# A minibinder against a DinB-like domain-containing protein

The starting design was a 64-residue helical minibinder with no reliably defined position on its target, a DinB-like domain-containing protein from Planctomycetota. All structures were predictions, and the binding outcomes were computed from them rather than measured.

Target sequence: MIAVHVKDAIRSTMNLSDMVFRGYLGDLEDADLMRRPGKGCNHLAWQIGHLVVAEIMMLGGMFPEFKTELPEGFEEAHHKDKVDCDDASKFNTLAEYLELMTKVRANTLAALEAMDESKLDDPAPEQMRAFCPTVGDMMILIGTHPMMHAGQVVPVRRECGKPVMF

Starting design: SDLKQFYSEEELEFLRNKDPRYWPFMFDFHQAYAKWVVKSIKKGSPDIEEMRRIAQEILEKFRR

This is the structural model for those sequences.
């Protein structure tokens, strides 16, 4: 009998969410990223940058040695104070976002591989503990977070005449 | 798919017709499912009824 390891379950979640989100983005044009999926929603460029920053900060808060370096000004450009910014020159191309997503997720997976399995039961950083009690809960959150944003890509895909997958 | 273990085809069709809300549902489901799998591995056995209750709670959140 082959035992299913906890890290394998978490890795599978991370790989699924990454595959889904990339699949929805991969055939869009740079200009499409400036579209908002609906009234009151952030445009896709901001949302992708937010995902990148959120993953870096959550991972770096647990494993500083795996923190990805961001381009100068990237965190500021994707801050909550910039949700109303429609100046395309302040945001990145799809290729740049996909490259950052690749780097960040590779570091997240490297941290998962490097940690001892018992580390998953350690308390999360104090400020996150009410929401995510343990390191394992944080890793699951990091892994699943892109799915929340995949739904925001769907209305933009429809406006662009792209197929919507399930 | 893991969804078919916990939802009927009718429930899945309802969720797909809620299009902008489908992916927030997917986030909630997969987060809960991953936590349940981890818990099941640690316990040495799955509590299927626990996951069915959780799946129904998530579905009810998105029916409103």
């Amino acid at each position: 009998m082959i035992a299913v390891h906890v890290k394998d379950a978490i890795r599978s979640t991370m790989n699924l969410s990454d595959m889904v989100f990339r699949g929805y983005l991969g055939d869009l044009e740079d200009a499409d990223l400036m579209r908002r999926p609906g009234k009151g929603c952030n445009h896709l460029a901001w949302q992708i940058g937010h995902l990148v920053v959120a993953e870096i900060m959550m991972l770096g808060g647990m494993f500083p040695e795996f923190k990805t370096e961001l381009p100068e000004g990237f965190e500021e450009a994707h801050h909550k104070d910039k949700v109303d910014c429609d100046d395309a020159s302040k945001f990145n191309t799809l290729a740049e976002y996909l490259e950052l997503m690749t780097k960040v997720r590779a570091n997240t997976l490297a941290a998962l591989e490097a940690m001892d399995e018992s580390k998953l039961d350690d308390p999360a950083p104090e400020q996150m503990r009410a929401f995510c009690p343990t390191v394992g809960d944080m890793m699951i959150l990091i892994g699943t977070h892109p799915m929340m944003h995949a739904g925001q890509v769907v209305p933009v895909r429809r406006e662009c005449g792209k197929p919507v997958m399930f | 798919s893991d969804l078919k273990q916990f939802y009927s085809e009718e429930e899945l069709e309802f969720l797909r017709n809620k299009d902008p809300r489908y992916w927030p549902f997917m986030f909630d489901f997969h987060q809960a499912y991953a936590k349940w799998v981890v818990k099941s591995i640690k316990k040495g056995s799955p509590d299927i009824e626990e996951m069915r209750r959780i799946a129904q709670e998530i579905l009810e959140k998105f029916r409103r």

Each mutant was made from, and compared with, the best design so far, called the reference. Residues belong to the binder unless marked as the target's.

## The middle of helix 3

Phe27Ile replaced an aromatic ring in helix 3 with a branched aliphatic side chain. The uncertain starting pose left Phe27 without assignable contacts. The predicted affinity of the mutant trailed that of the reference. Its pose was also uncertain, so contacts could not explain the decline.

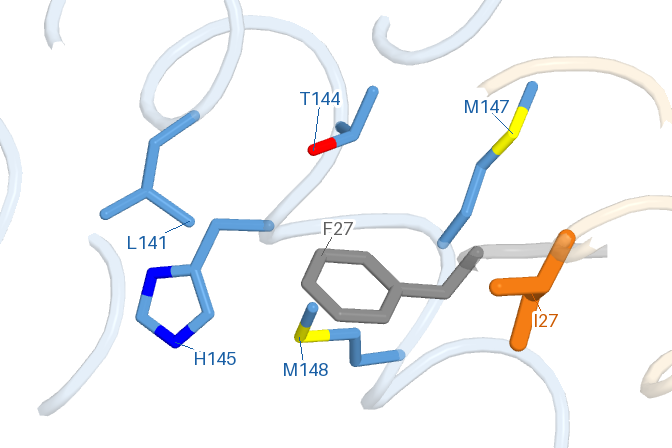
Phe27Ile, with the old side chain in gray, the new one in orange, and target Leu141, Thr144, His145, Met147 and Met148 in blue. Dashes in these pictures mark polar contacts in a single prediction; the text goes by what most predictions agree on, which may be fewer bonds.

Gln31Met, one turn along, exchanged an amide with no assignable partners for a flexible, nonpolar side chain. The change was predicted to hurt binding. Again no dependable pose emerged to suggest why.

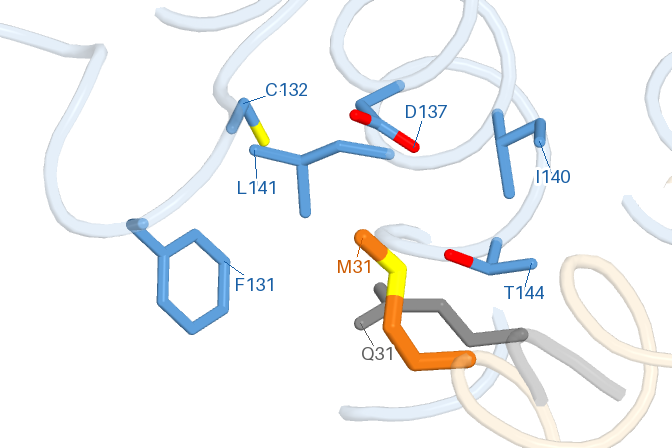
Gln31Met, shown with target Asp137, Ile140, Leu141 and Thr144.

Gln31His put an imidazole ring in place of the same glutamine. This was probably a far better binder, according to the prediction, and it became the reference. The binder now had a defined pose, with His31 resting against target Ile140, Leu141 and Thr144 and hydrogen-bonding to that threonine. Histidine likely suited the patch by combining a flat packing surface with a polar nitrogen, a pairing that glutamine and methionine could not match.

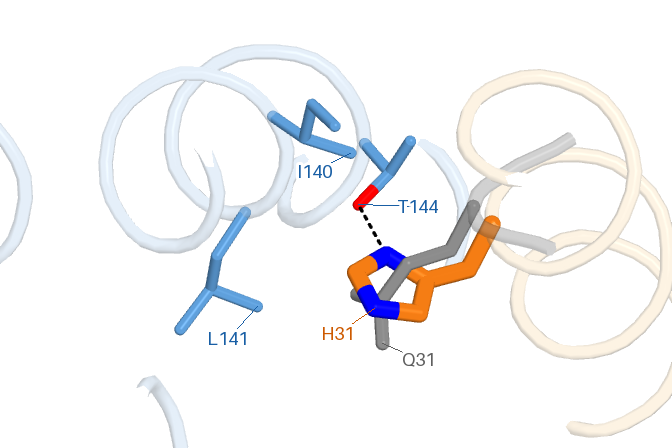
Gln31His, shown with target Ile140, Leu141 and Thr144.

## Helix 3 and the loop before it

Asp19Gly removed a loop side chain that only grazed target Pro155. The variant was predicted to bind the target far worse. It could no longer be placed reliably. So slight a contact hardly explained the loss, though extra loop flexibility may have been costly in this background.

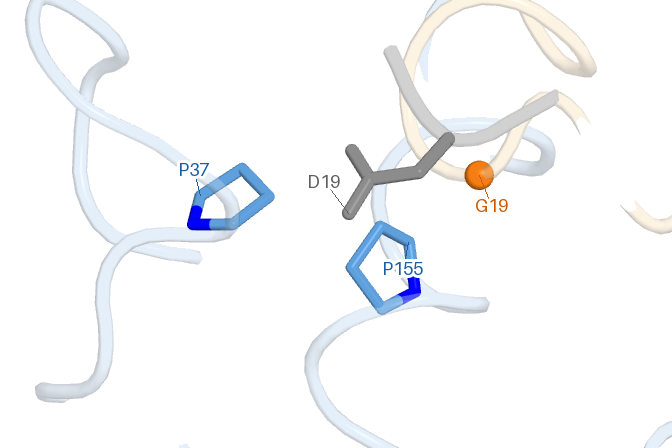
Asp19Gly laid onto the reference pose, with target Pro37 and Pro155.

Val38Arg introduced a long, charged side chain late in helix 3, where valine had touched target Val6. The computed affinity fell far below that of the reference. The pose became uncertain, plausibly because arginine fitted poorly against a nonpolar surface.

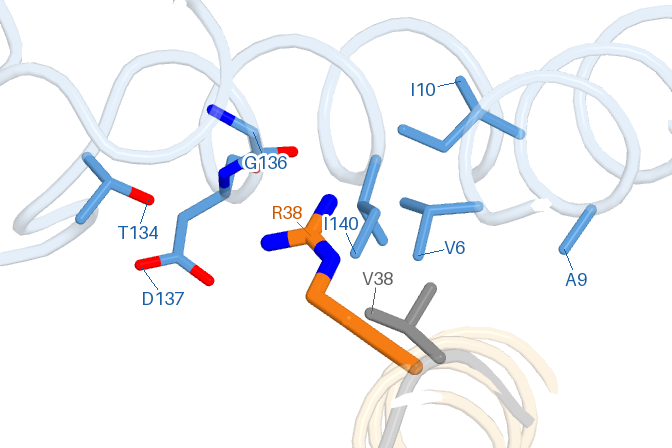
Val38Arg laid onto the reference pose, with target Val6, Ala9, Ile10 and Ile140.

Phe27Leu replaced the ring that now lay across target Leu141, Thr144, His145 and Met148. The change hurt predicted binding severely. No trustworthy pose remained, suggesting that hydrophobicity alone could not stand in for the broad ring.

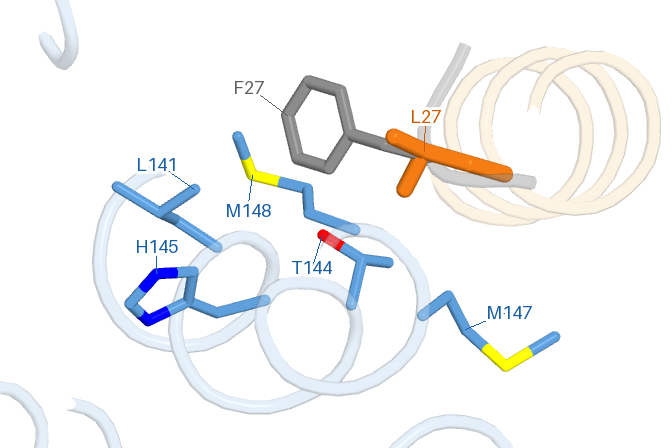
Phe27Leu, shown with target Leu141, Thr144, His145 and Met148.

Ala34Gln enlarged a helix 3 residue that sat against target Thr13. The modelling marked it as probably a much worse binder. Its placement was unresolved, and a space suited to a methyl group may have been too tight for glutamine.

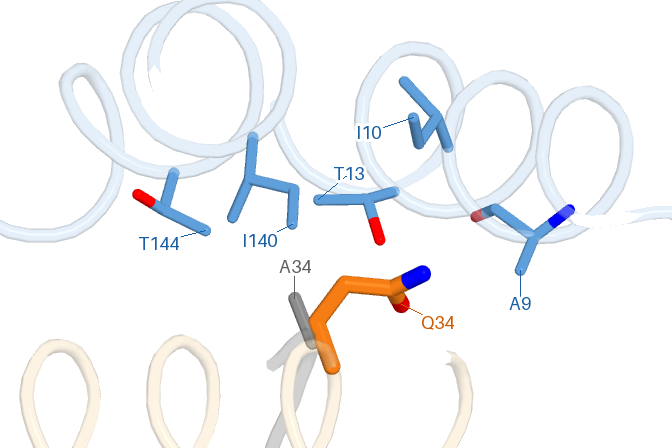
Ala34Gln, shown with target Ala9, Ile10, Thr13, Ile140 and Thr144.

## The two ends of helix 3

Trp23Gly removed a bulky indole near the start of the helix, where it had contacted target Gly151 and Gln152. The variant was predicted to bind the target far better and became the reference, with His31 retained. Gly23 only brushed target Met147, Met148, Gly151 and Gln152. However, Pro20 gained contact with target Cys41 and Pro24 with target Met148, while Ala34 left target Thr13. The tryptophan had probably kept its neighbours from settling onto the surface.

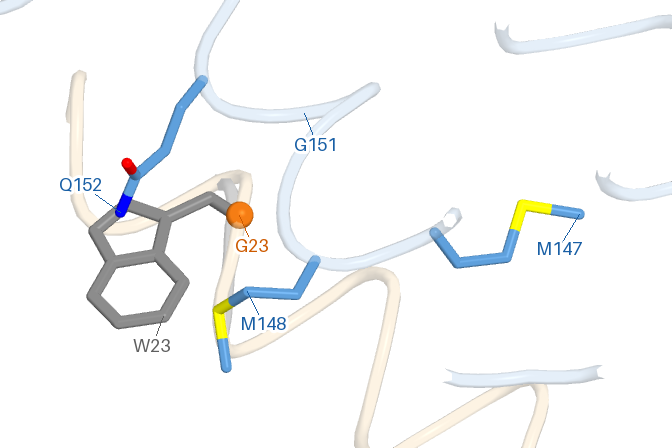
Trp23Gly, shown with target Met147, Met148, Gly151 and Gln152.

Ile41Pro altered the opposite end, where isoleucine met target Ala3, His5 and Val6. The expected affinity was lower than that of the reference. Pro41 made no consistent contact, and both Val38 and Lys42 lost target Val6, although Val38 reached target Ile140 and Ala34 regained target Thr13. Proline lacks the backbone hydrogen-bond donor that a helix uses, so it may have distorted this end as well as removing packing.

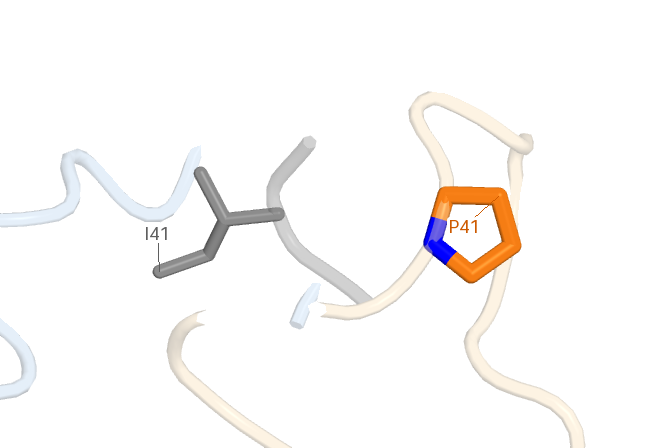
Ile41Pro, with the old binder laid onto the new pose and no target residue near enough to draw.

## Around target Met147 and Met148

His30Tyr lengthened a helix 3 side chain that touched target Met147. The change was about neutral for predicted binding, and His30 stayed. Tyr30 kept that contact and also reached target Leu16, apparently to little benefit.

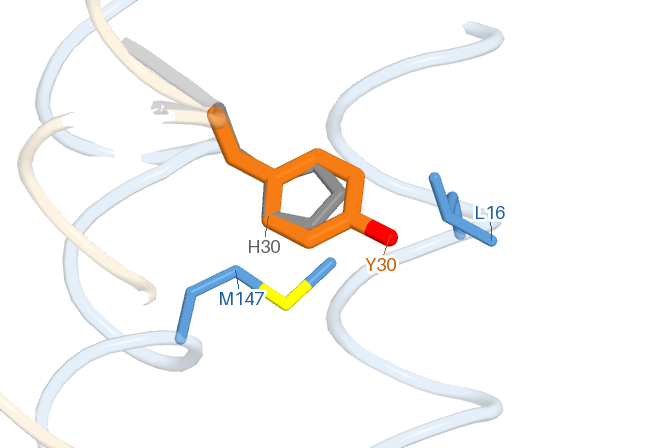
His30Tyr, shown with target Leu16 and Met147.

Phe27Leu was next made in the Gly23 background, where the ring still covered target Leu141, Thr144, His145 and Met148. The prediction pointed to a far worse binder. Leu27 held target Thr144 and Met148 but missed the other two residues, which suggested that it was too small to span the patch.

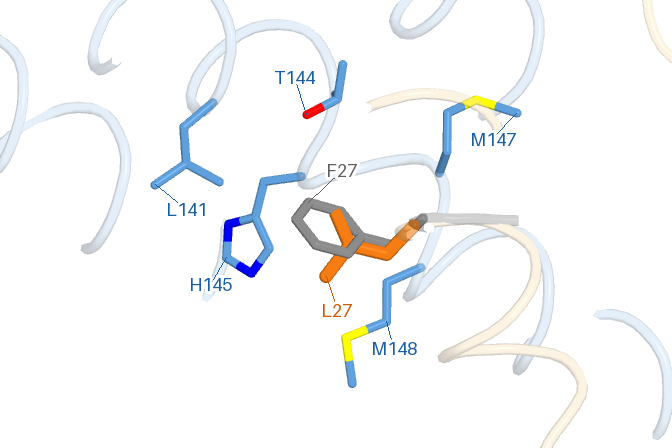
Phe27Leu, shown with target Leu141, Thr144, His145, Met147 and Met148.

Phe27Asn put a short amide in place of that same ring. This variant was predicted to bind the target much more weakly than the reference. It had no settled pose, probably because asparagine supplied neither the breadth nor the nonpolar surface of phenylalanine.

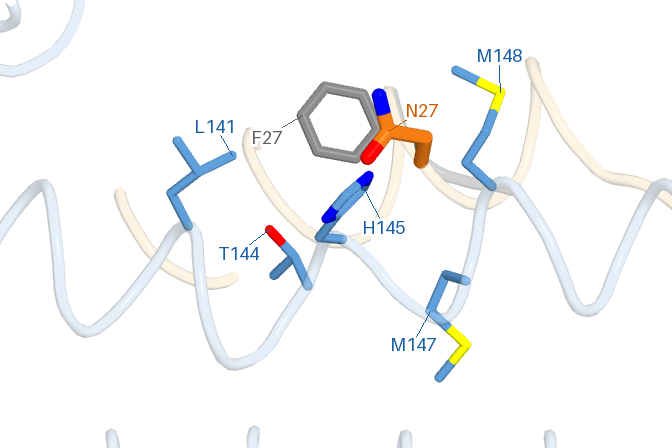
Phe27Asn laid onto the reference pose, with target Leu141, Thr144, His145 and Met148.

Met26Ile introduced branching at a helix 3 position that leaned on target Met147. The modelled affinity trailed that of the reference. Ile26 touched the same residue, so the contacts did not explain the decline. Flexible methionine may simply have fitted more closely.

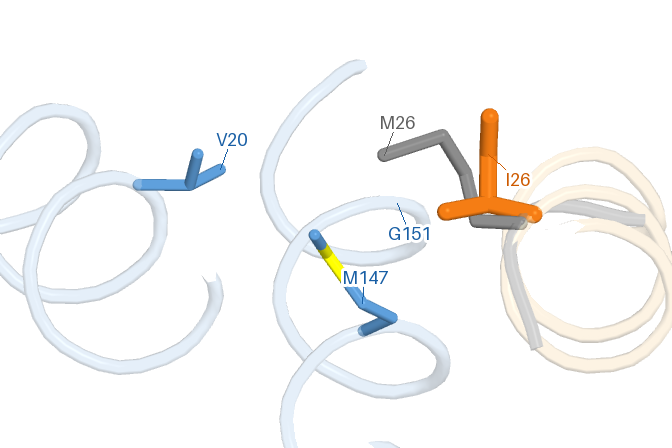
Met26Ile, shown with target Val20, Met147 and Gly151.

## The loop and the adjoining turns of helix 3

Asp19Gly was made again, now alongside Gly23. In this reference, Asp19 lay against target Pro155 and formed a salt bridge with target Arg158. The change helped predicted binding and was carried forward. Gly19 gave up the salt bridge and only skimmed target Pro155, but Arg16 gained packing against target Arg158. Pro20 also reached target Pro37 and made a backbone hydrogen bond to target Gln152. Since the same substitution had been harmful with Trp23 present, a pliable loop perhaps paid off only once the indole was out of the way.

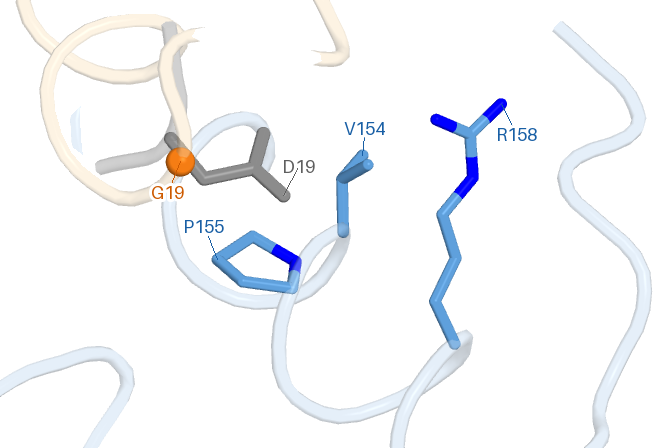
Asp19Gly, shown with target Val154, Pro155 and Arg158.

Pro24Ile replaced a proline early in helix 3 that contacted target Met148. It was computed to be probably a neutral change, and Pro24 stayed. Ile24 kept the contact, while the backbone hydrogen bond between Pro20 and target Gln152 disappeared. Either nonpolar side chain seemed adequate, and that bond did not appear essential.

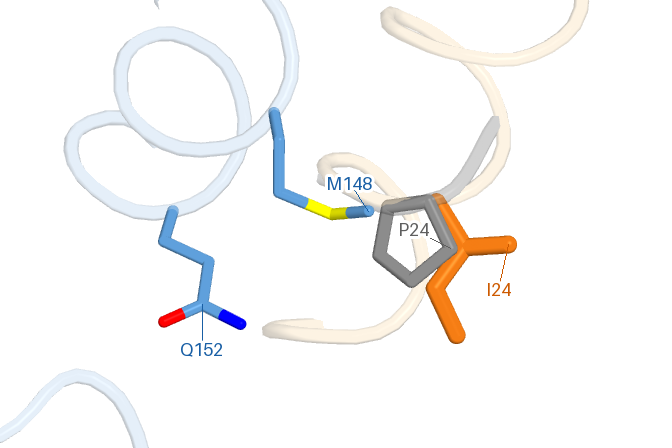
Pro24Ile, shown with target Met148 and Gln152.

His30Tyr was repeated in the Gly19 background, with His30 still against target Met147. The variant was predicted to bind the target about as well and was not retained. Tyr30 touched target Leu16 and Met147, and Met26 picked up target Ala150. The contacts did not explain why this extra packing brought no gain.

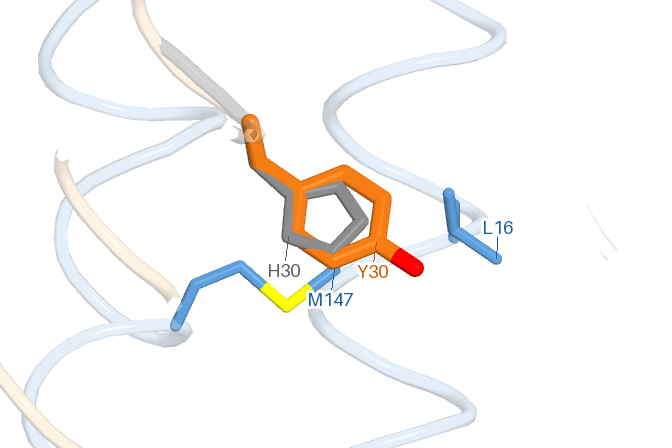
His30Tyr, shown beside target Leu16 and Met147.

## The whole interface

The best design was Asp19Gly+Trp23Gly+Gln31His. It had a well-defined modelled interface and was predicted to bind far better than the start.

Final design: SDLKQFYSEEELEFLRNKGPRYGPFMFDFHHAYAKWVVKSIKKGSPDIEEMRRIAQEILEKFRR

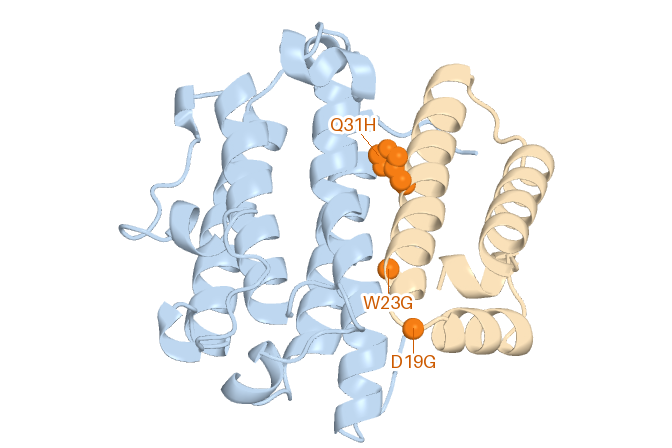
The final complex, with the target in pale blue, the binder in pale orange, and the side chains that differ from the start as orange spheres.

For this target, the predictions favored a helix laid along the largely nonpolar stretch from target Ile140 to Val154. Its core needed a broad aromatic ring at position 27, spanning target Leu141, Thr144, His145 and Met148, and a histidine at 31 that could both pack and hydrogen-bond to target Thr144. Around these, methionine was preferred at 26, small alanine at 34, and aliphatic side chains at 38 and 41 against target Val6. Position 24 accepted proline or isoleucine, and position 30 histidine or tyrosine. Glycine was favored at 23, and at 19 only after Trp23 was gone.

Salt bridges lined the rim, joining Glu13 to target Arg158, Lys35 to target Asp137 and Lys42 to target Asp121, though no mutant tested their value. The predictions disfavored a smaller or polar residue at 27, glutamine or methionine at 31, tryptophan at 23, isoleucine at 26, glutamine at 34, arginine at 38 and proline at 41.